# Changing a minibinder against an SGNH domain-containing protein

A phenylalanine, its ring flanked by cysteines and charged side chains, marked a largely helical site on the target, an SGNH domain-containing protein from Desulfobacterales. The binder was a miniprotein of 68 residues.

Target sequence: MKLPDLSGLTREILEKRRLACLAISEKAVREHPREFHEIKRLLNYVLSNPIDIDRYFCTACTLAKLLDHMGKGTLFYHYYYENIHPNQFGRARYFRFMCRDLLEQINDLNQWRASRCKLVLIK

Starting binder: GKSLLEEIEEFQAEEKKKVIKEKKKDYLKKVANGDDTPETKEEYEASMKKFKKSTKESLKEIKEILSN

In silico complex, binder last:
């Protein structure tokens, strides 16, 4: 998501919201490690195979329920639950795009987690 | 309570009913608009058959992934 170039205050608000979402998401990953593992497996499954909307139907249903279980306020729920819901399964390219975007958000979470670990070690 | 796999299976079954219903609605709309040709019927039947077959195969794959 692009940050609006309106003012420094707007950027600060958006950054604080991003950091809060990352913190809540990290907690959810600790609390639901199996669900997190399965989300990652299913995303890689979709992105590693040719587009076939009929075969993606079950994957999308499974992802929707797994994302819901990660909880409100997380990167899994806040944006991607609304966008990966099965009611949009008639559009294979849209589904694949959303899976790629979610995987990128997970990579951001992992980078954030790693940077926190380095900070703790330095201190 | 229900297991997460049972929740997924139930949700999938409900969504499958919706997709089947929408395919039937789309076909009947074409018939009502005068697109009542053998070709239109064959496309509908082929689409329905493919969806049912593919969803069975995909369910087997997802269960295997979730069991590992």
């Amino acid at each position: 998501m692009k940050l609006p170039d309106l003012s420094g205050l707007t950027r600060e608000i958006l950054e604080k919201r991003r950091l809060a979402c990352l913190a809540i998401s990290e907690k959810a990953v600790r609390e639901h490690p199996r669900e997190f593992h399965e989300i990652k497996r299913l995303l890689n499954y979709v992105l590693s195979n040719p587009i076939d909307i009929d075969r993606y139907f079950c994957t999308a249903c499974t992802l929707a329920k797994l994302l819901d279980h990660m909880g409100k306020g997380t990167l899994f729920y806040h944006y991607y639950y609304e966008n990966i819901h099965p009611n949009q399964f008639g559009r294979a390219r849209y589904f694949r795009f959303m899976c790629r975007d979610l995987l990128e958000q997970i990579n951001d979470l992992n980078q954030w987690r790693a940077s926190r670990c380095k900070l703790v070690l330095i201190k | 309570g229900k297991s997460l796999l049972e929740e997924i299976e139930e949700f999938q079954a409900e969504e499958k009913k919706k997709v089947i219903k929408e395919k039937k609605k789309d076909y009947l709309k074409k018939v009502a608009n005068g697109d009542d040709t053998p070709e239109t019927k064959e496309e509908y039947e082929a689409s329905m058959k493919k969806f049912k077959k593919s969803t069975k195969e995909s369910l087997k794959e997802i269960k295997e992934i979730l069991s590992n």

All structures and binding effects described here were predicted, and none was measured. Each design made changes to the best binder so far, called the reference. The first reference was the starting binder, which could not be placed on the target with confidence.

## K16F/S54A

According to the prediction, the K16F/S54A design bound better than the start, and it became the reference. A defined complex emerged, with Phe16 on the binder's first helix against target Phe57, and Ala54 on its second helix against target Asp54. Replacing a charged lysine with a ring plausibly suited the aromatic partner, although alanine, which favors helices, may also have helped.

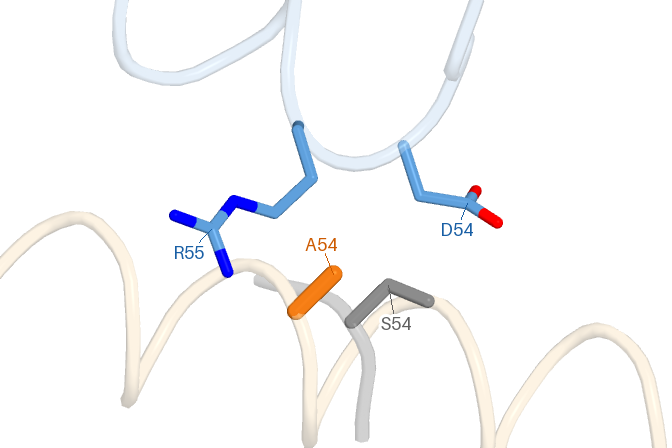
S54A beside target Asp54 and Arg55, with the old side chain in gray, the new one in orange and target residues in blue. Throughout, dashed lines are the polar contacts of just the one model drawn; the discussion ignores those that don't recur across predictions.

## V19Y/L66H

Predicted affinity worsened with V19Y/L66H, so the reference stayed. Binder Val19 had touched target Phe57, while binder Leu66 had rested on target Glu38 and made a backbone hydrogen bond to Arg34. The new design had no reliable placement; tyrosine may have been too bulky, or histidine too polar.

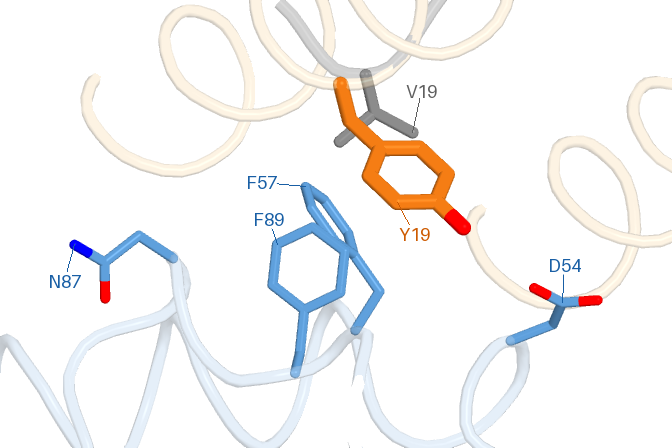
V19Y near target Asp54, Phe57, Asn87 and Phe89.

## E15D/S58F

With E15D/S58F, modelled binding weakened sharply, and both changes were dropped. Binder Glu15 had lain along target Phe57 and Cys61, and binder Ser58 against target Cys58, but the complex was now uncertain. Aspartate offers less carbon chain to pack with, and phenylalanine needs far more room than serine. Either could have been responsible.

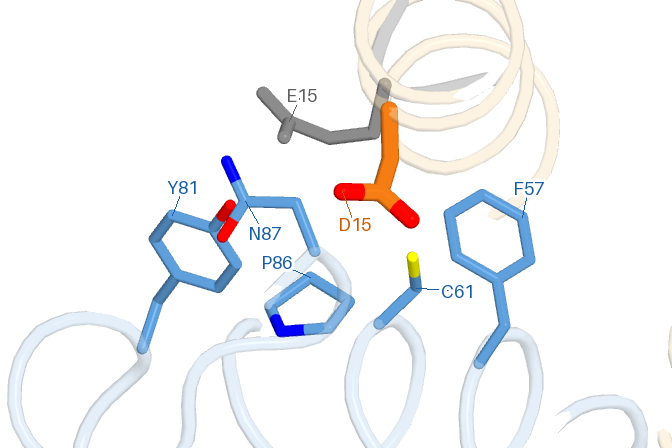
E15D, overlaid on the reference's pose, near target Phe57, Cys61 and Pro86.

## K50H/L59Q

The computed outcome of K50H/L59Q was a large improvement, and both changes were carried forward. Binder Lys50 had formed a salt bridge with target Asp54; His50 stayed against that residue and hydrogen-bonded to target Asp52. Binder Gln59 settled onto target Cys58, which Leu59 had only grazed.

Elsewhere, binder Gln12 left target Phe57 and gained a hydrogen bond to Thr62, while binder Ser58 and Ile62 reached target Arg55 and Leu42, respectively. Better seating of both helices may have outweighed the lost salt bridge, though neither change could be credited alone.

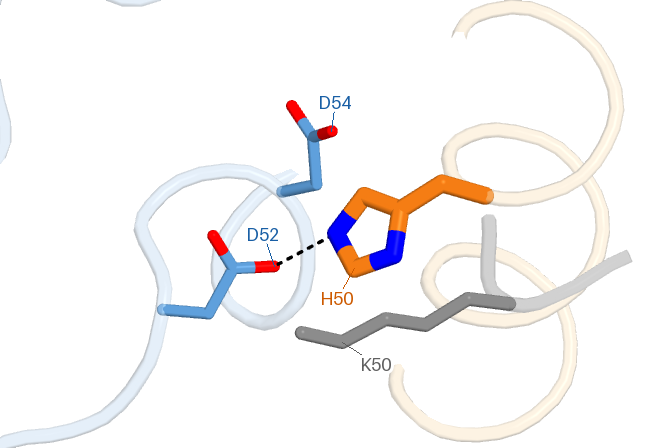
K50H beside target Asp52 and Asp54.

## Q12W/F51Y

The Q12W/F51Y design was predicted to bind far worse than the reference and was set aside. Binder Gln12 had touched target Cys58 and Cys61 while bonding to Thr62, and binder Phe51 had leaned on target Asp54 and Phe57. Both replacements were larger, so crowding might explain why no convincing complex remained.

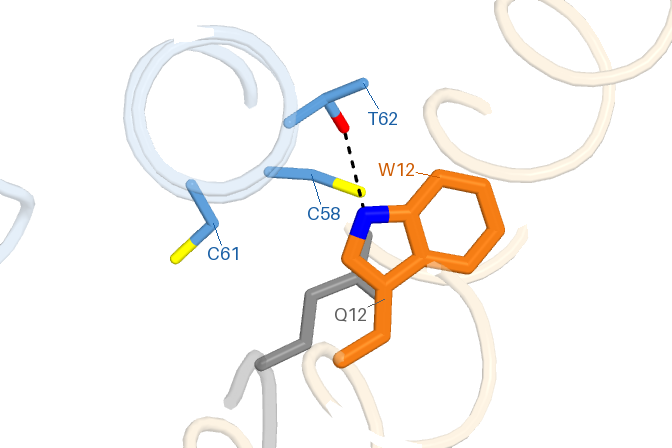
Q12W beside target Cys58, Cys61 and Thr62.

## F11L/F51Y

Expected affinity fell steeply with F11L/F51Y, leaving the reference in place. Binder Phe11 had covered target Cys61 and Lys65, and binder Phe51 had met target Asp54 and Phe57. The binder's position was now unresolved, perhaps because leucine lacked a broad, flat face, or because tyrosine's hydroxyl fitted poorly.

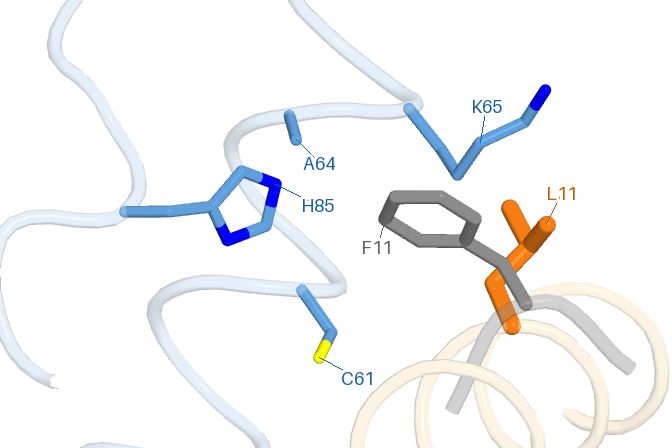
F11L, overlaid on the reference's pose, near target Cys61, Ala64 and Lys65.

## Q12F/A54S

With Q12F/A54S, predicted binding improved, and this design became the reference. Binder Phe12 gave up glutamine's hydrogen bond to target Thr62 but kept Cys58 and Cys61 and added Phe57. The restored binder Ser54 touched target Asp54 and Arg55, just as alanine had. Binder Phe11 also gained target Pro86, and binder Ile62 exchanged target Thr62 for Tyr45.

An aromatic ring suits a patch of sulfur atoms and another ring, making Phe12 the likelier contributor, although it was not tested alone.

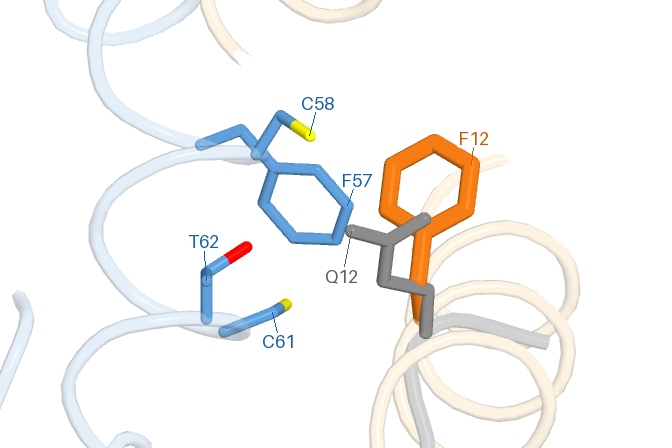
Q12F among target Phe57, Cys58, Cys61 and Thr62.

## F11L/E15D

The modelled result of F11L/E15D was a large loss, and the pair was discarded. Binder Phe11 had spanned target Cys61, Lys65 and Pro86, with binder Glu15 against target Phe57 and Cys61. No dependable arrangement survived. Both changes trimmed side chains around target Cys61, possibly leaving it poorly covered.

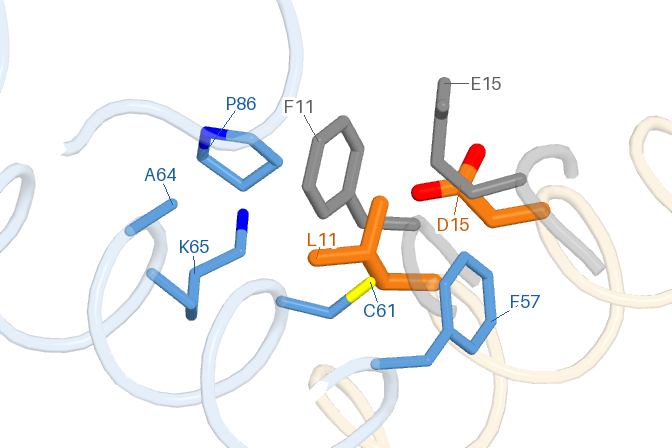
F11L/E15D near target Phe57, Cys61, Lys65 and Pro86.

## F12W/F51Y

According to the prediction, F12W/F51Y bound far worse than the reference, which was kept. Binder Phe12 and Phe51 had both touched target Phe57, one from each helix, and their replacements gave no trustworthy complex. Staying aromatic was evidently insufficient; size or added polarity probably mattered at one position or both.

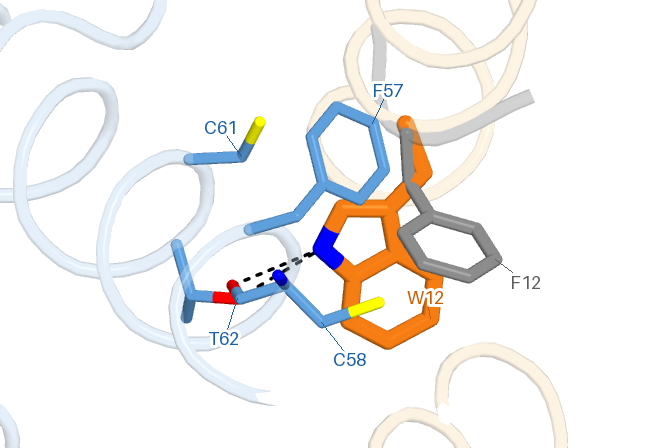
F12W among target Phe57, Cys58, Cys61 and Thr62.

## F51Y/S54A

Computed affinity dropped heavily with F51Y/S54A, and the reference stood. Binder Phe51 and Ser54 had both rested on target Asp54, also reaching Phe57 and Arg55, respectively; the new design lacked a clear placement. Because earlier references had tolerated Ala54, suspicion fell on Tyr51. Burying a hydroxyl without a good partner is costly, which could explain why every design containing it fared badly.

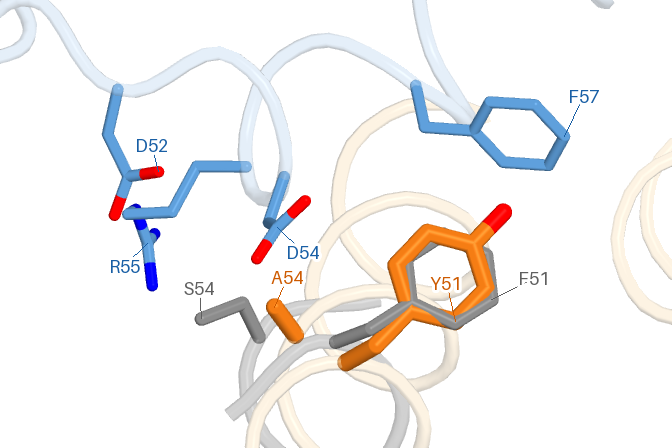
F51Y/S54A, overlaid on the reference's pose, near target Asp52, Asp54, Arg55 and Phe57.

## T55S/L66Y

With T55S/L66Y, predicted binding weakened greatly, and neither change was kept. Binder Thr55 had touched target Phe57, and binder Leu66 had engaged target Glu38 and Arg34. The complex became uncertain, whether from losing threonine's methyl group or from putting a large ring near the binder's end.

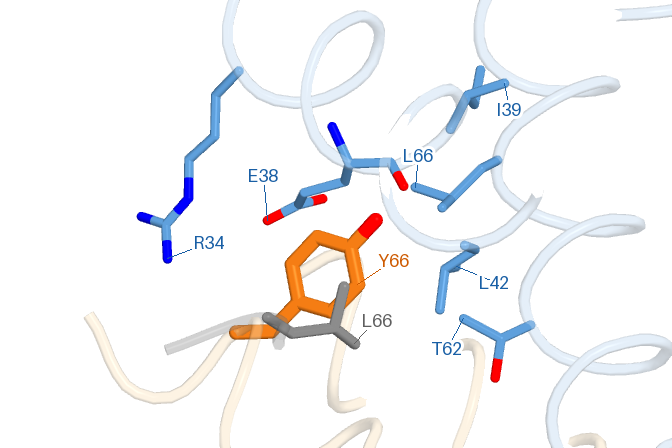
L66Y, overlaid on the reference's pose, near target Arg34, Glu38 and Leu42.

## L4F/V19L

The expected outcome of L4F/V19L was a large loss, so the reference remained. Binder Leu4 had sat against target Glu35 and His69, and binder Val19 against target Phe57. Both replacements were hydrophobic but larger, and the absence of a reliable fit suggested limited room at one or both positions.

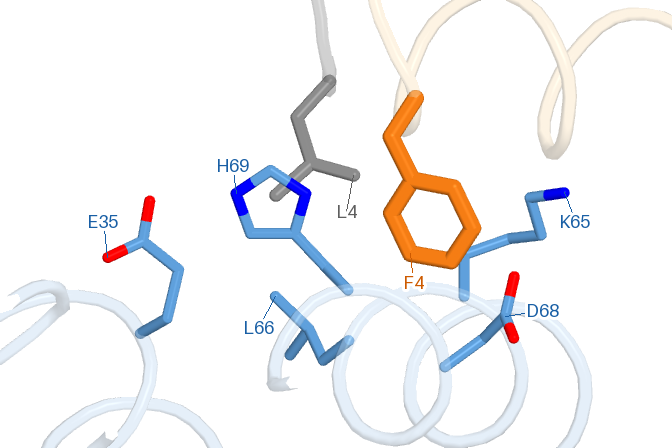
L4F, overlaid on the reference's pose, near target Glu35, Lys65 and His69.

## E6D/T55S

The E6D/T55S design was predicted to bind about as well as the reference and did not replace it. Binder position 6 made no lasting target contact in either form, and Ser55 kept threonine's contact with target Phe57. Binder Glu7 gained a hydrogen bond to target His69, while binder Phe11 and Phe12 lost target Pro86 and Cys61, respectively. Tolerance of Ser55 here pointed to L66Y as the likelier problem in T55S/L66Y.

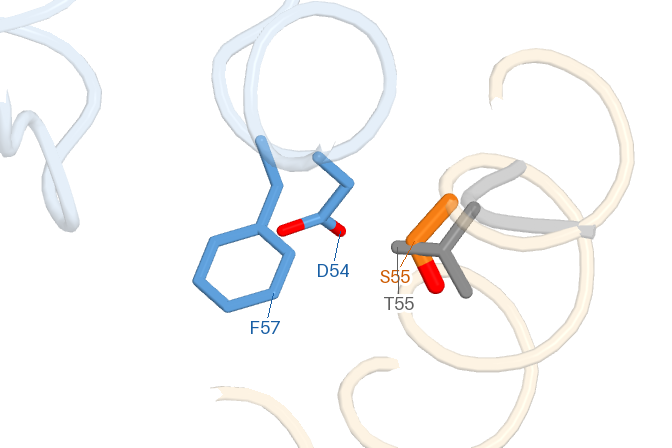
T55S beside target Asp54 and Phe57.

## F12V/I62L

Modelled affinity worsened greatly with F12V/I62L, and the design was dropped. Binder Val12 only skimmed the patch that phenylalanine had covered. Binder Ile62 had touched target Leu42, Tyr45, Cys58 and Thr59, whereas leucine retained only Cys58. New contacts from binder Glu7 to target His69 and binder Ser58 to target Cys58 apparently could not offset the looser packing.

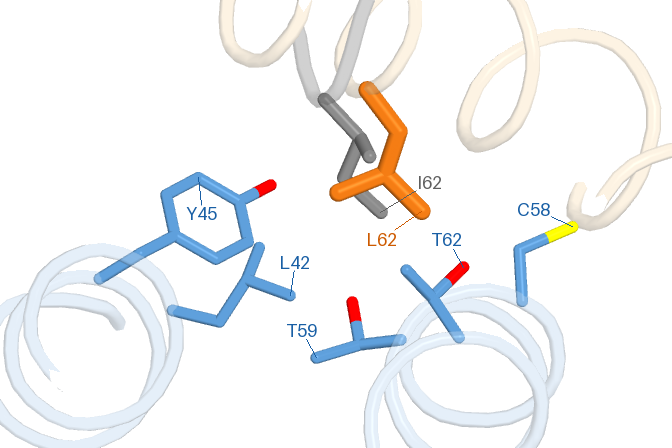
I62L among target Leu42, Tyr45, Cys58 and Thr59.

## I8N/E61F

With I8N/E61F, computed binding weakened sharply, and the reference held. Binder Ile8 had nestled against target Thr62, Lys65 and Leu66. Binder Glu61 had hydrogen-bonded to target Tyr45 and formed a salt bridge with Arg55. No credible complex remained, plausibly because one change made a packing residue polar and the other removed a paired charge.

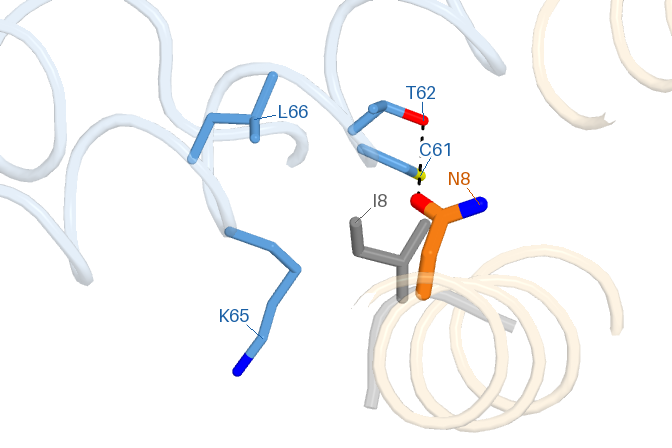
I8N near target Thr62, Lys65 and Leu66.

## F12G/S58D

The predicted outcome of F12G/S58D was a large loss, and both changes were discarded. Glycine removed the binder ring that had covered target Phe57, Cys58 and Cys61. Binder Ser58 had hydrogen-bonded to the backbone of target Arg55, a role that a larger, charged aspartate might not fill. With the binder's position unresolved, the effects could not be separated.

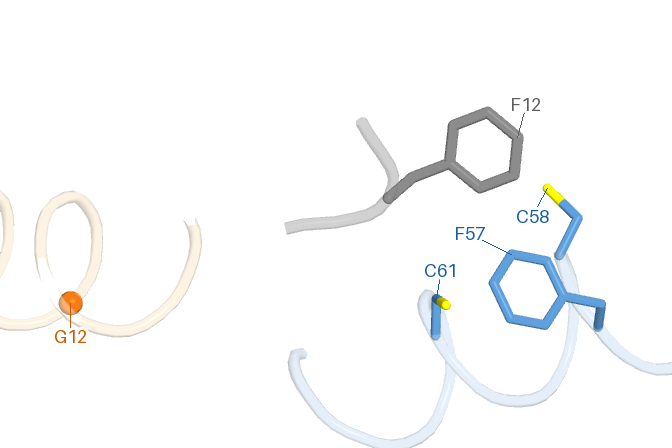
F12G, overlaid on the reference's pose, beside target Phe57, Cys58 and Cys61.

## H50Q/E61K

By prediction, H50Q/E61K bound far worse than the reference and was not retained. Binder His50 had hydrogen-bonded to target Asp52 and Asp54, and binder Glu61 had paired with target Arg55. The new design had no secure placement. Lysine may have repelled that arginine, and glutamine may have missed histidine's bonding geometry.

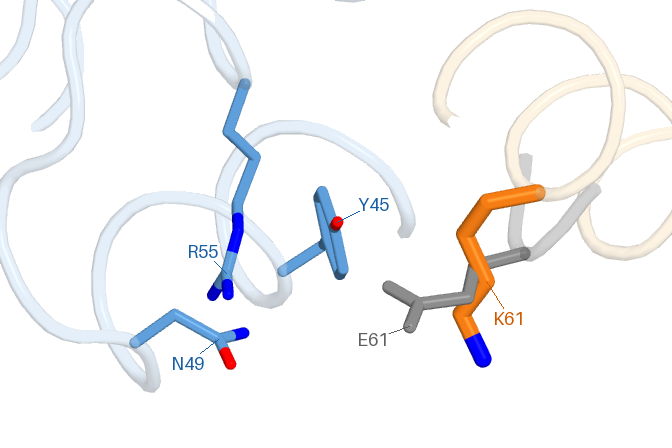
E61K near target Tyr45, Asn49 and Arg55.

## S54G/I62M

Expected affinity fell far below the reference's with S54G/I62M, which was set aside. Binder Gly54 scarcely reached target Asp54 and Arg55, where serine had rested. Binder Met62 kept target Leu42, Cys58 and Thr59 but traded Tyr45 for Thr62, and binder Ile65 lost target Arg41. Glycine may have loosened the helix, while flexible methionine may have fitted less snugly than branched isoleucine.

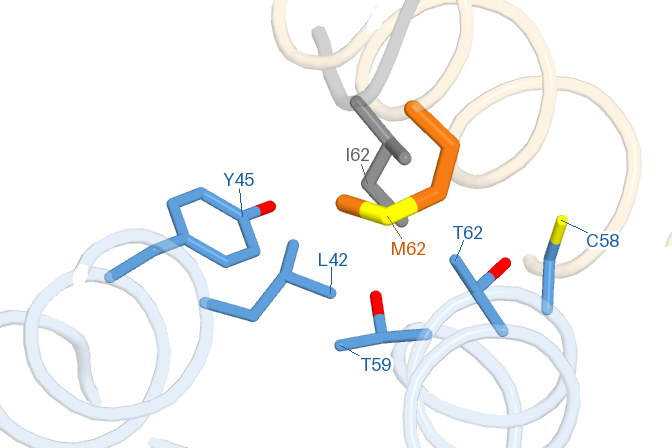
I62M among target Leu42, Tyr45, Cys58, Thr59 and Thr62.

## F11D/H50Y

With F11D/H50Y, modelled binding weakened greatly, and the reference stayed. Aspartate put a charge where binder Phe11 had covered target Cys61, Lys65 and Pro86, and a bulkier tyrosine replaced the histidine bonded to target Asp52 and Asp54. Either could explain why no well-defined complex emerged.

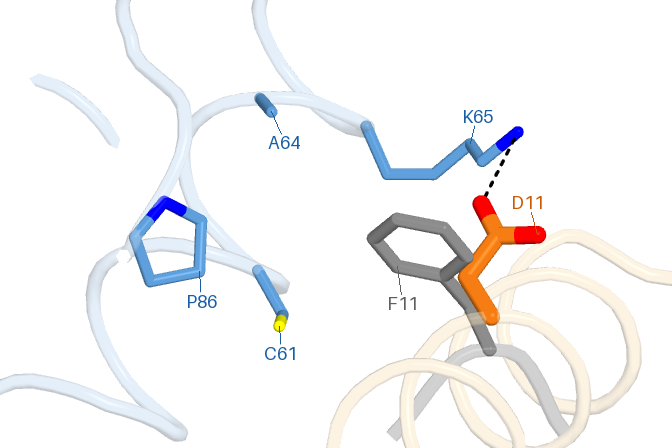
F11D near target Cys61, Ala64, Lys65 and Pro86.

## The final design and what the target wanted

The best design came from Q12F/A54S and was predicted to bind far better than the start, with a confidently modelled interface. It carried Q12F/K16F/K50H/L59Q, position 54 having returned to serine.

Final binder: GKSLLEEIEEFFAEEFKKVIKEKKKDYLKKVANGDDTPETKEEYEASMKHFKKSTKESQKEIKEILSN

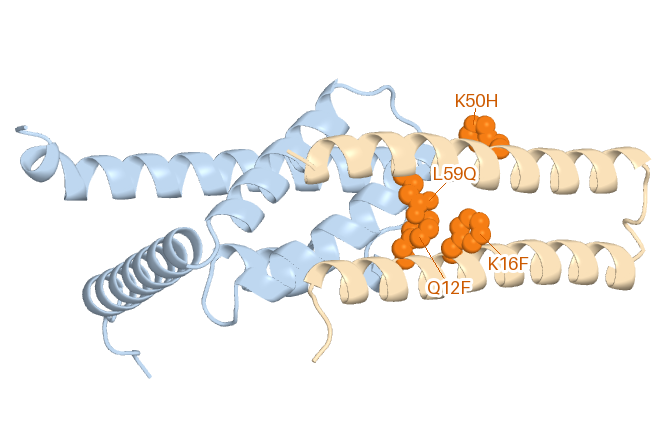
The whole final complex, with the target in pale blue, the binder in pale orange and side chains that differ from the start as orange spheres.

On the binder's first helix, the predictions favored phenylalanines at 11, 12 and 16, covering the target surface around Phe57, Cys58 and Cys61. Binder Leu4, Ile8 and Val19 added compact hydrophobic packing, and Glu15 lay along the same patch as the rings.

On the second helix, they favored polar partners for the target's charged patch: binder His50 for target Asp52 and Asp54, and binder Glu57 and Glu61 for target Arg55. Small side chains suited binder positions 54 and 58, and Gln59 met target Cys58. Binder Phe51 rested on target Phe57, binder Ile62 and Ile65 on target Leu42 and Tyr45, and binder Leu66 on target Glu38.

The predictions disfavored designs with tyrosine at binder position 51, smaller side chains at 11, 12 or 15, tryptophan at 12, or extra bulk at 4, 19, 58 or 66. The same held for glycine at 54 and for the replacements tried at Ile8, His50, Glu61 and Ile62. Because changes always came in pairs, these preferences remained inferences, but together they suggested that this target demanded close matching of shape as well as chemistry.